User: What surface does this minibinder cover on its target, a RING-type E3 ubiquitin transferase from Neoptera?

Target: MSKHMYCTGNLSDKELKEQGNRLFSLRKYDEAVNFYSKAIIKNPDIAHYFTNRALCYLKLLKYEQACTDCRRALDMDSNTVKGHFFLGQALLELENYDESVKHLQRALDLAKEQKLNFGDDIAAQLRMARKKRFSLMEEKRIAQEIELQTYLNKLITDDRERQLKELTEVEGGSEAAAEQAQQIEEKCVGYVYFVSRKKSLGVII

Starting binder: MDKEELKERIIEALKLKAEEQKEKLLEIAEEYDPKDMLEAMEEALVEFNEDMDEKTYFSEAQDKVIDEFIEYLEEKIKKEE

Folding the sequences together gives this model.
């Protein structure tokens, strides 16, 4: 740390932001956060102080803090392209894919309107967010199919146990009862196999 | 080549996509002392991001190239001491 940083109390919010920008450019994200935070304390109504700090938080993998700052910037100006973009990126890393897609799409639309040079980067993040959202939806669908199959298999095996119990209470250990018990077992195995095969196809036809 | 010209060459390289950026920065680095290259790199980054509020943004791939390149220069400087 430079010993000259002790004199920051005399700097304007704009000068503090400019020092934060310099430190950010030098890849010193922790130090940049400190300067942006001081700028925000002096003037809390400037949206890009929050988006600048949010970007630092993204570089530091502090996604919740990035979200908070992005939402504050968007409260001030709902058309802040970087607010939507950085929020969408943070939400993607937090696995909130529905909201991520919403903000990334808005950021892309605004970036095209304003002819910003990072529209392609936004589009790439949007494609990833959509892919992850689809993968999560598919994972949930498969989990629901497994739950249904588990329930159906339980019904099948419970019915087998009921039938076998009734058979031993009526027939009482005869050769005919053993043969009928074998038939019940073979039928149960067939039903469980059938239910499992439909699960592998991922569809109940 | 003077320091201003070196800085301008680095600024033009920083505009390139990540793979081309890496190749160009390494090409420039062969022509200069690593200390001069690192100093010019830092000045170029500051100037390139002068108004990060609206227009400039490095992609994740570009950031990785930049970080790795700075590390490369720092290691080269240590070897030459």
């Amino acid at each position: 740390m430079s010993k000259h940083m002790y004199c920051t109390g005399n700097l304007s919010d704009k000068e503090l932001k400019e020092q934060g920008n310099r430190l950010f450019s030098l890849r010193k994200y922790d130090e940049a956060v400190n300067f942006y935070s001081k700028a925000i304390i002096k003037n809390p109504d400037i949206a890009h102080y929050f988006t600048n700090r949010a970007l630092c938080y993204l570089k530091l993998l502090k996604y919740e803090q990035a979200c908070t700052d992005c939402r504050r910037a968007l409260d001030m100006d709902s058309n802040t392209v970087k607010g939507h973009f950085f929020l969408g990126q943070a939400l993607l890393e937090l696995e909130n894919y529905d909201e991520s897609v919403k903000h990334l799409q808005r950021a892309l639309d605004l970036a095209k309107e304003q002819k910003l040079n990072f529209g392609d980067d936004i589009a790439a993040q949007l494609r990833m967010a959509r892919k992850k959202r689809f993968s999560l939806m598919e994972e949930k669908r498969i989990a629901q199919e497994i739950e249904l199959q588990t329930y159906l298999n339980k019904l099948i095996t419970d019915d087998r146990e009921r039938q076998l119990k009734e058979l031993t209470e009526v027939e009482g250990g005869s050769e005919a009862a053993a043969e009928q018990a074998q038939q019940i077992e073979e039928k149960c195995v067939g039903y469980v196999y059938f239910v499992s095969r439909k699960k592998s196809l991922g569809v109940i036809i | 080549m003077d320091k201003e010209e070196l800085k301008e060459r680095i600024i033009e390289a920083l505009k390139l996509k990540a793979e081309e950026q890496k190749e160009k920065l390494l090409e420039i680095a062969e022509e200069y002392d690593p200390k001069d290259m690192l100093e010019a790199m830092e000045e170029a980054l500051v100037e390139f991001n002068e108004d990060m509020d609206e227009k400039t943004y490095f992609s994740e791939a570009q950031d990785k190239v930049i970080d790795e390149f700075i590390e490369y220069l720092e290691e080269k400087i240590k070897k030459e001491e």

Expert: It covers a largely helical surface rich in positive charge. Binder helix 3 lies against target Arg22, Ser25 and Leu26, the following loop reaches target Lys17, Phe24 and Lys82, and helix 4 pairs aspartates with target Arg27 and Lys59. All structures and binding effects here are computed rather than measured.

User: What does Lys55Gly do in the binder's loop?

Expert: Predicted binding is improved, and this mutant becomes the working design. The lysine only grazes target Lys82, Asn117 and Phe118. With glycine, binder Asp53 gains a hydrogen bond to target Asn21, though binder Tyr57 leaves target Leu55. Less charge repulsion or a freer backbone may explain the gain.

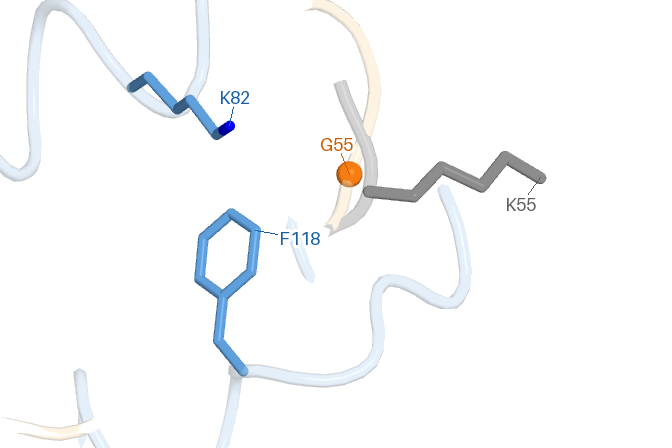
Lys55Gly near target Lys82 and Phe118, with the old side chain gray, the new orange and target residues blue. These views use one predicted model apiece and draw its polar contacts as dashes; the description keeps to bonds found in a majority of the models.

User: What about Glu54Pro in the loop with Glu60Ala + Glu74Arg in helix 4?

Expert: The modelled interface improves, and all three are kept. The pose shifts, and where Glu54 only brushes target Lys82, proline hydrogen-bonds to it through the backbone and rests on target Phe24, Asn52 and Leu55. Ala60 adds a backbone hydrogen bond to target Asp121, while Arg74 newly reaches target Lys28 and the backbone of Leu26. Binder Asp67 also gains target Tyr29 and Lys59. No single mutation can take the credit.

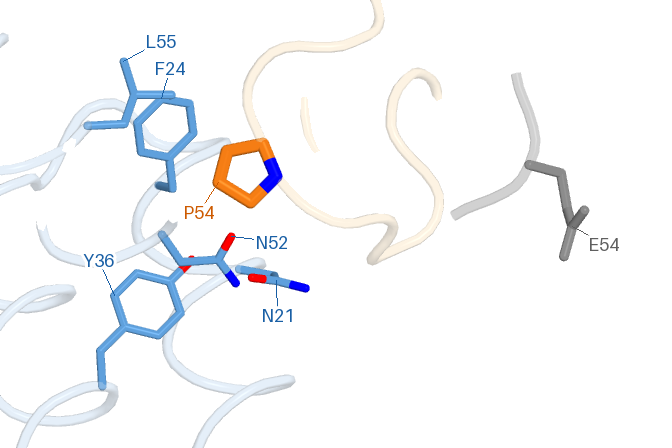
Glu54Pro near target Phe24, Asn52 and Leu55, with the old binder laid onto the new pose.

User: And Val46Ile + Phe69Met, in helices 3 and 4?

Expert: This pair improves predicted binding and joins the working design. Valine contacts target Leu26, while the longer isoleucine also reaches target Arg22, plausibly covering more nonpolar surface. Binder Thr56 gains a hydrogen bond to target Lys82. Neither residue at binder position 69 makes a lasting target contact, so its share is unclear.

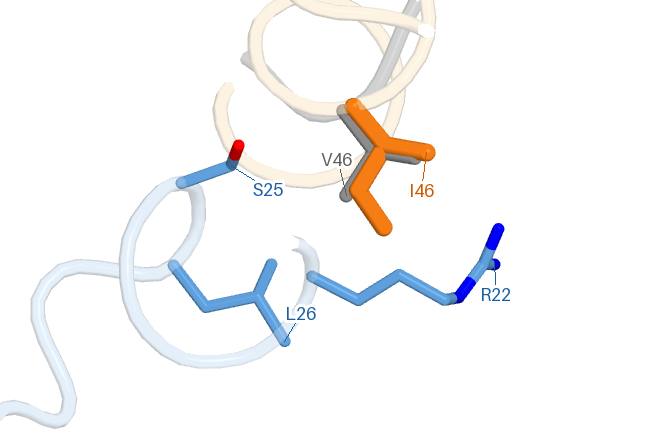
Val46Ile beside target Arg22, Ser25 and Leu26.

User: How does Ile46Phe + Asp53Ala + Pro54Tyr fare?

Expert: Predicted binding is sharply reduced, and the binder cannot be placed reliably. Alanine cannot keep Asp53's salt bridge to target Lys17, and the aromatic rings may crowd sites that suit isoleucine and proline.

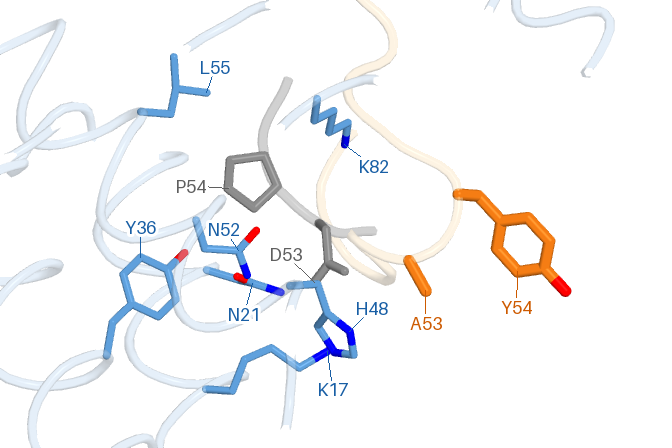
Asp53Ala + Pro54Tyr overlaid on the earlier pose, near target Lys17, Asn21 and Asn52.

User: What happens with Asp63Glu in helix 4?

Expert: Predicted binding is essentially unchanged, so the working design keeps aspartate. Both acids form salt bridges with target Arg27 and Lys59, suggesting that charge matters more than length here.

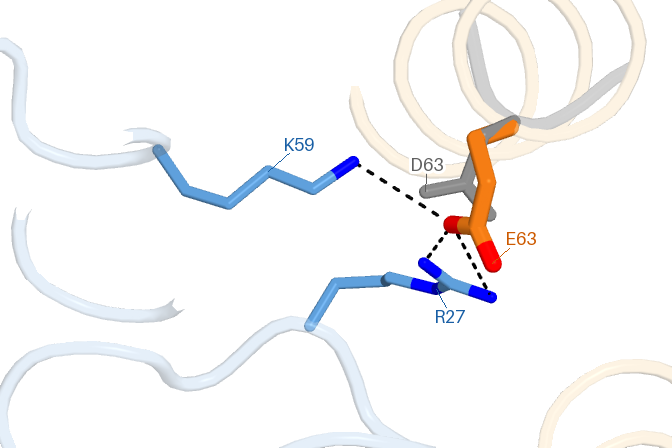
Asp63Glu beside target Arg27 and Lys59.

User: And Pro54Val + Ile66Trp + Asp67Asn?

Expert: The modelled interface deteriorates badly, leaving no trustworthy pose. In the working design, Ile66 leans on target Arg27, and Asp67 pairs with that arginine and target Lys59. Added bulk, lost charge or a loop loosened without proline could each contribute.

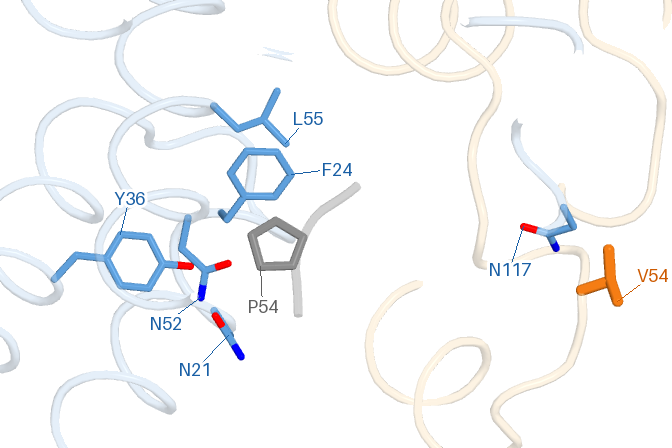
Pro54Val overlaid on the earlier pose, near target Phe24 and Asn52.

User: What does Asp63Asn + Ile66Gln give?

Expert: A large reduction in predicted binding. Asn63 loses the salt bridges to target Arg27 and Lys59, while Gln66 trades packing against Arg27 for a hydrogen bond. Neutral amides seem poor substitutes at this basic patch, though their effects are not separated.

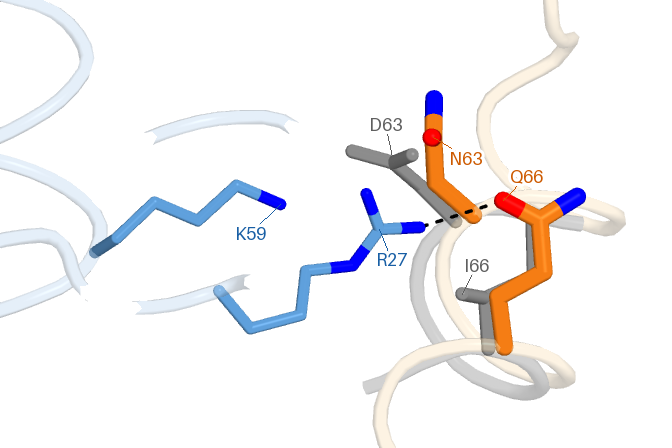
Asp63Asn + Ile66Gln beside target Arg27 and Lys59.

User: How about Thr56Ile + Ala60Leu + Asp67Ser?

Expert: Predicted binding is greatly reduced. Ile56 swaps a hydrogen bond to target Lys82 for packing against it and Phe118, and Leu60 settles against target Asp121 and Gln125. Ser67, however, loses the salt bridges to target Arg27 and Lys59 and the hydrogen bond to Tyr29. The extra packing apparently cannot offset the polar losses.

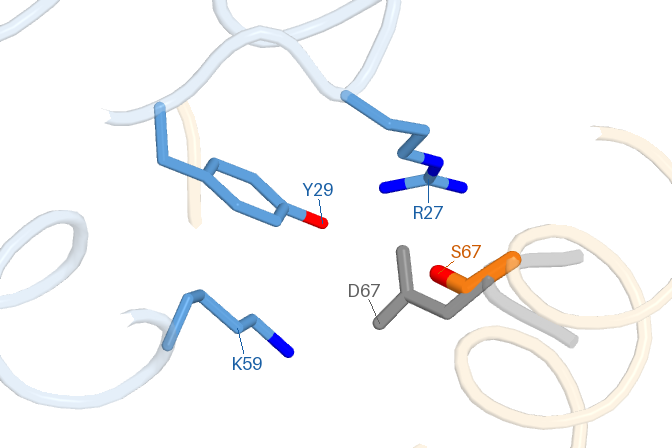
Asp67Ser near target Arg27, Tyr29 and Lys59.

User: And Leu45Val + Ile46Leu + Arg74Glu, across helices 3 and 4?

Expert: The modelled interface deteriorates severely, with no dependable pose. Binder Leu45 only skims the target beforehand. Leucine at 46 may fit target Arg22 and Leu26 less well, and glutamate cannot donate Arg74's hydrogen bond to the target backbone.

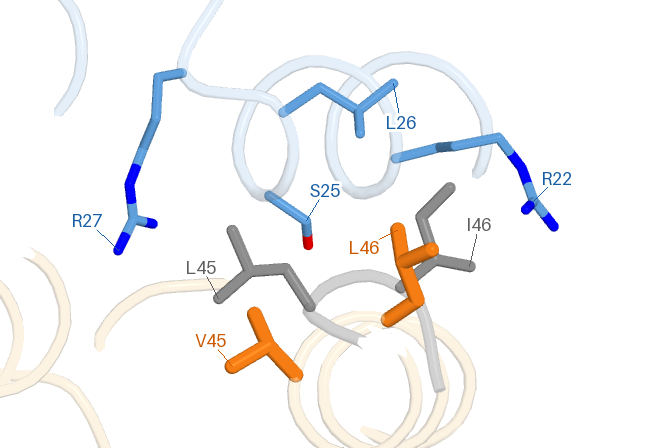
Leu45Val + Ile46Leu overlaid on the earlier pose, near target Arg22, Ser25 and Leu26.

User: What does Tyr57Met do in the loop?

Expert: It reduces predicted binding. At this stage neither side chain holds a steady target contact, so the contacts offer little explanation. Binder Thr56 does lose its hydrogen bond to target Lys82, which may reflect an indirect effect on the loop.

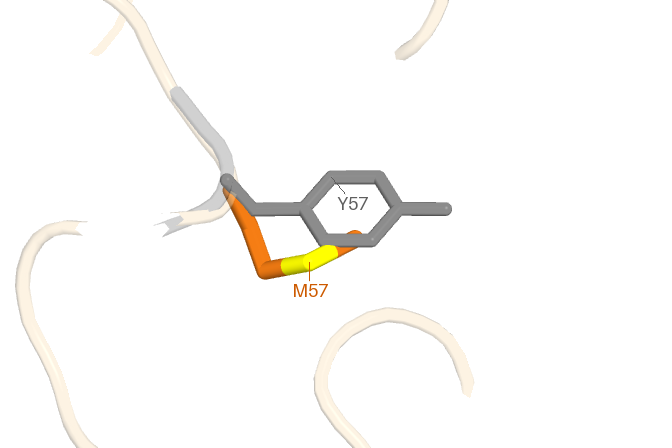
Tyr57Met, with no target residue near enough to draw.

User: What about Glu42Lys + Ile46Pro + Arg74Glu?

Expert: Predicted binding is much reduced, and the binder's placement is uncertain. All three original residues contact target Leu26. Proline probably distorts helix 3, and lysine brings positive charge toward an already basic surface.

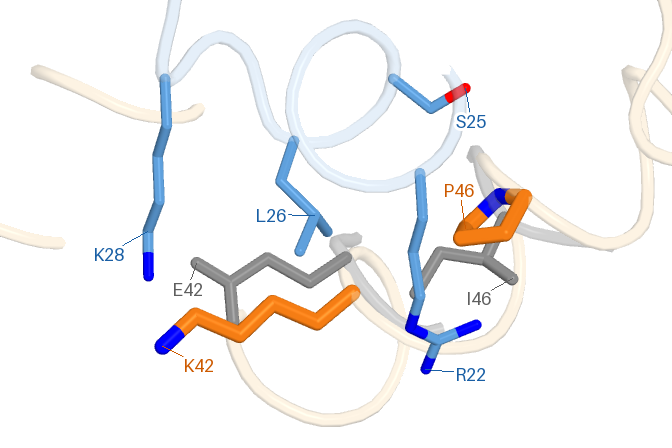
Glu42Lys + Ile46Pro overlaid on the earlier pose, near target Arg22, Leu26 and Lys28.

User: And the loop mutant Asp53Glu + Gly55Ile?

Expert: The modelled interface deteriorates markedly. Glu53 keeps the salt bridge to target Lys17 but loses the hydrogen bonds to Asn21 and Asn52. Ile55 presses on target Asn52 and Lys82, the pose shifts, and binder Pro54 loses its packing. The loop may lack room for these larger side chains.

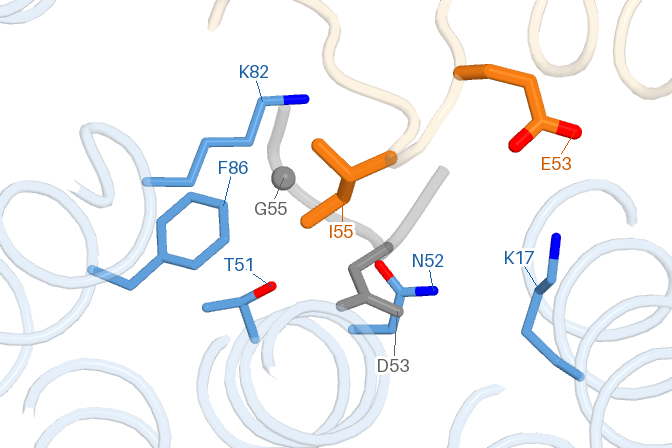
Asp53Glu + Gly55Ile near target Lys17, Asn52 and Lys82, with the old binder laid onto the new pose.

User: How does Thr56Phe + Asp63Glu + Asp67Asn compare?

Expert: Predicted binding is far weaker, and no credible pose emerges. Asp63Glu is tolerated alone, so suspicion falls on Phe56, whose ring cannot keep threonine's hydrogen bond to target Lys82, and on Asn67, which removes a charge facing target Arg27 and Lys59.

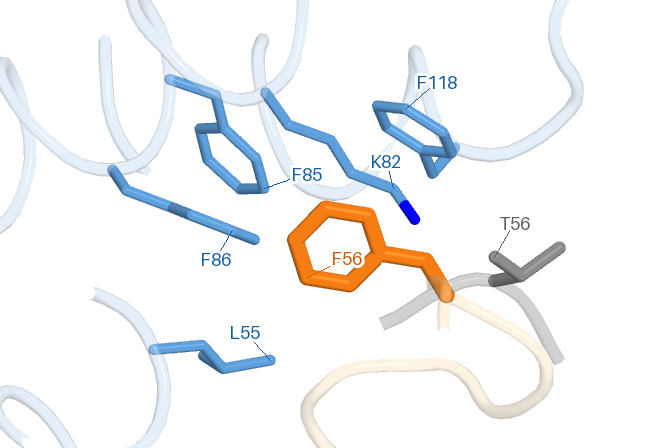
Thr56Phe overlaid on the earlier pose, near target Lys82, Phe86 and Phe118.

User: What about Ile11Leu + Thr56Asp + Tyr57Met?

Expert: Predicted binding is improved, making this the working design. Asp56 turns the hydrogen bond with target Lys82 into a salt bridge, and Met57 now lies against target Phe24, although binder Asp53 lets go of target Asn52. Position 11, in binder helix 1, stays off the interface. Since Tyr57Met alone is unfavorable, its effect may depend on its partners or be outweighed by them.

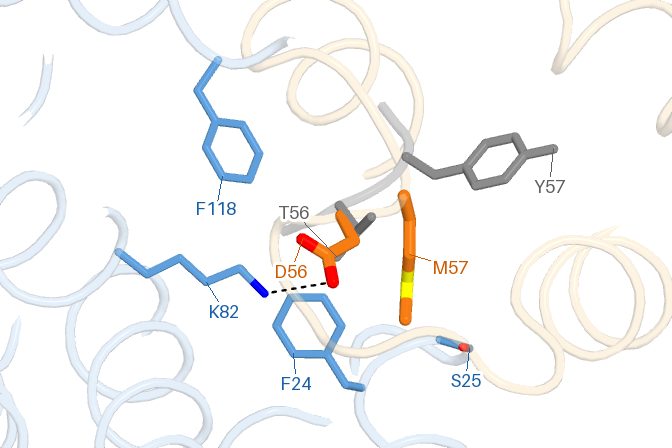
Thr56Asp + Tyr57Met near target Phe24 and Lys82.

User: And Asp53Thr + Ser59Pro, both in the loop?

Expert: The modelled interface deteriorates. Uncharged Thr53 loses the salt bridge to target Lys17 and the hydrogen bond to Asn21. Binder position 59 only grazes target Asp121 either way, so the lost aspartate is the likelier cause.

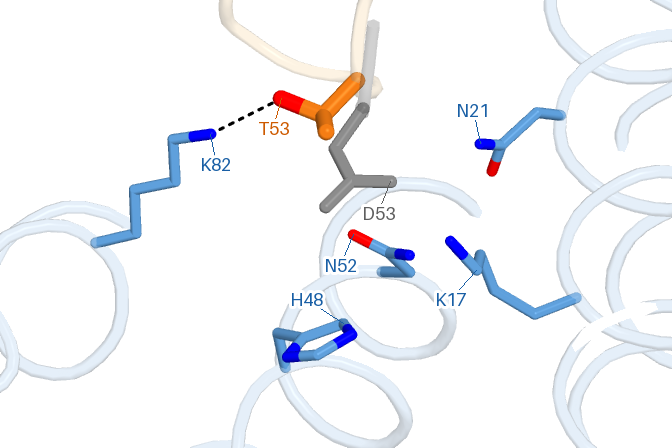
Asp53Thr near target Lys17, Asn21 and Lys82.

User: What does Asp53Ile + Ser59Gln + Arg74Tyr do?

Expert: It strongly reduces predicted binding, with no reliable pose to inspect. Isoleucine cannot reproduce aspartate's polar links to target Lys17 and Asn21, and tyrosine may miss the backbone of target Leu26 that arginine reaches.

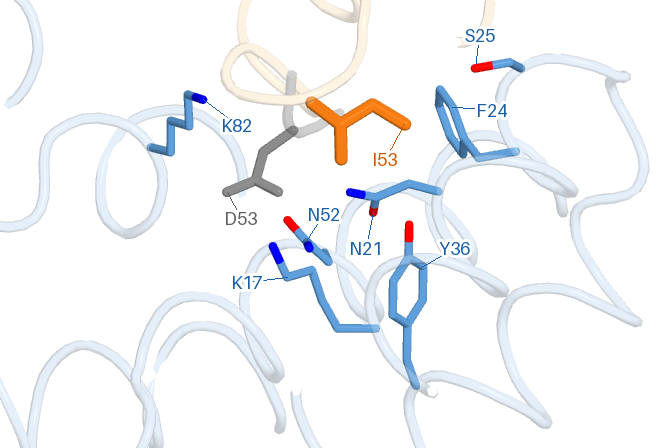
Asp53Ile overlaid on the earlier pose, near target Lys17 and Asn21.

User: Which design comes out best overall?

Expert: The one carrying Ile11Leu + Val46Ile + Glu54Pro + Lys55Gly + Thr56Asp + Tyr57Met + Glu60Ala + Phe69Met + Glu74Arg. Its predicted binding is far better than the starting binder's, and its interface is modelled with confidence.

Final binder: MDKEELKERILEALKLKAEEQKEKLLEIAEEYDPKDMLEAMEEALIEFNEDMDPGDMFSAAQDKVIDEMIEYLREKIKKEE

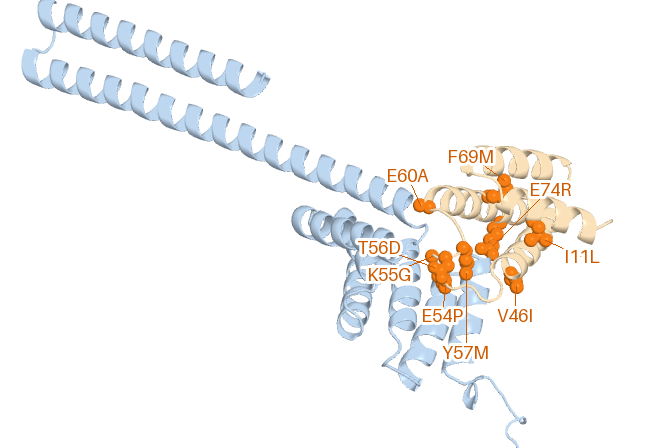
The final complex, with the target pale blue, the binder pale orange and side chains that differ from the start as orange spheres.

User: So what does this target want from a binder?

Expert: The predictions favor acids facing its positive charges: binder Asp53 at target Lys17, Asp56 at target Lys82, and Asp67 plus either acid at 63 against target Arg27 and Lys59. They also favor moderately sized nonpolar side chains, with binder Ile46 on target Arg22 and Leu26, Pro54 and Met57 on target Phe24, and Ile66 and Ile70 along target Arg27. Small residues suit binder positions 55 and 60, and Arg74 supplies a hydrogen bond to the target backbone despite the like charge of nearby target Lys28.

They disfavor removing the charge at binder positions 53, 63 or 67, crowding the loop, putting proline in helix 3 or replacing Arg74. Most of this evidence comes from combined mutations, so the preferences at individual positions remain inferences.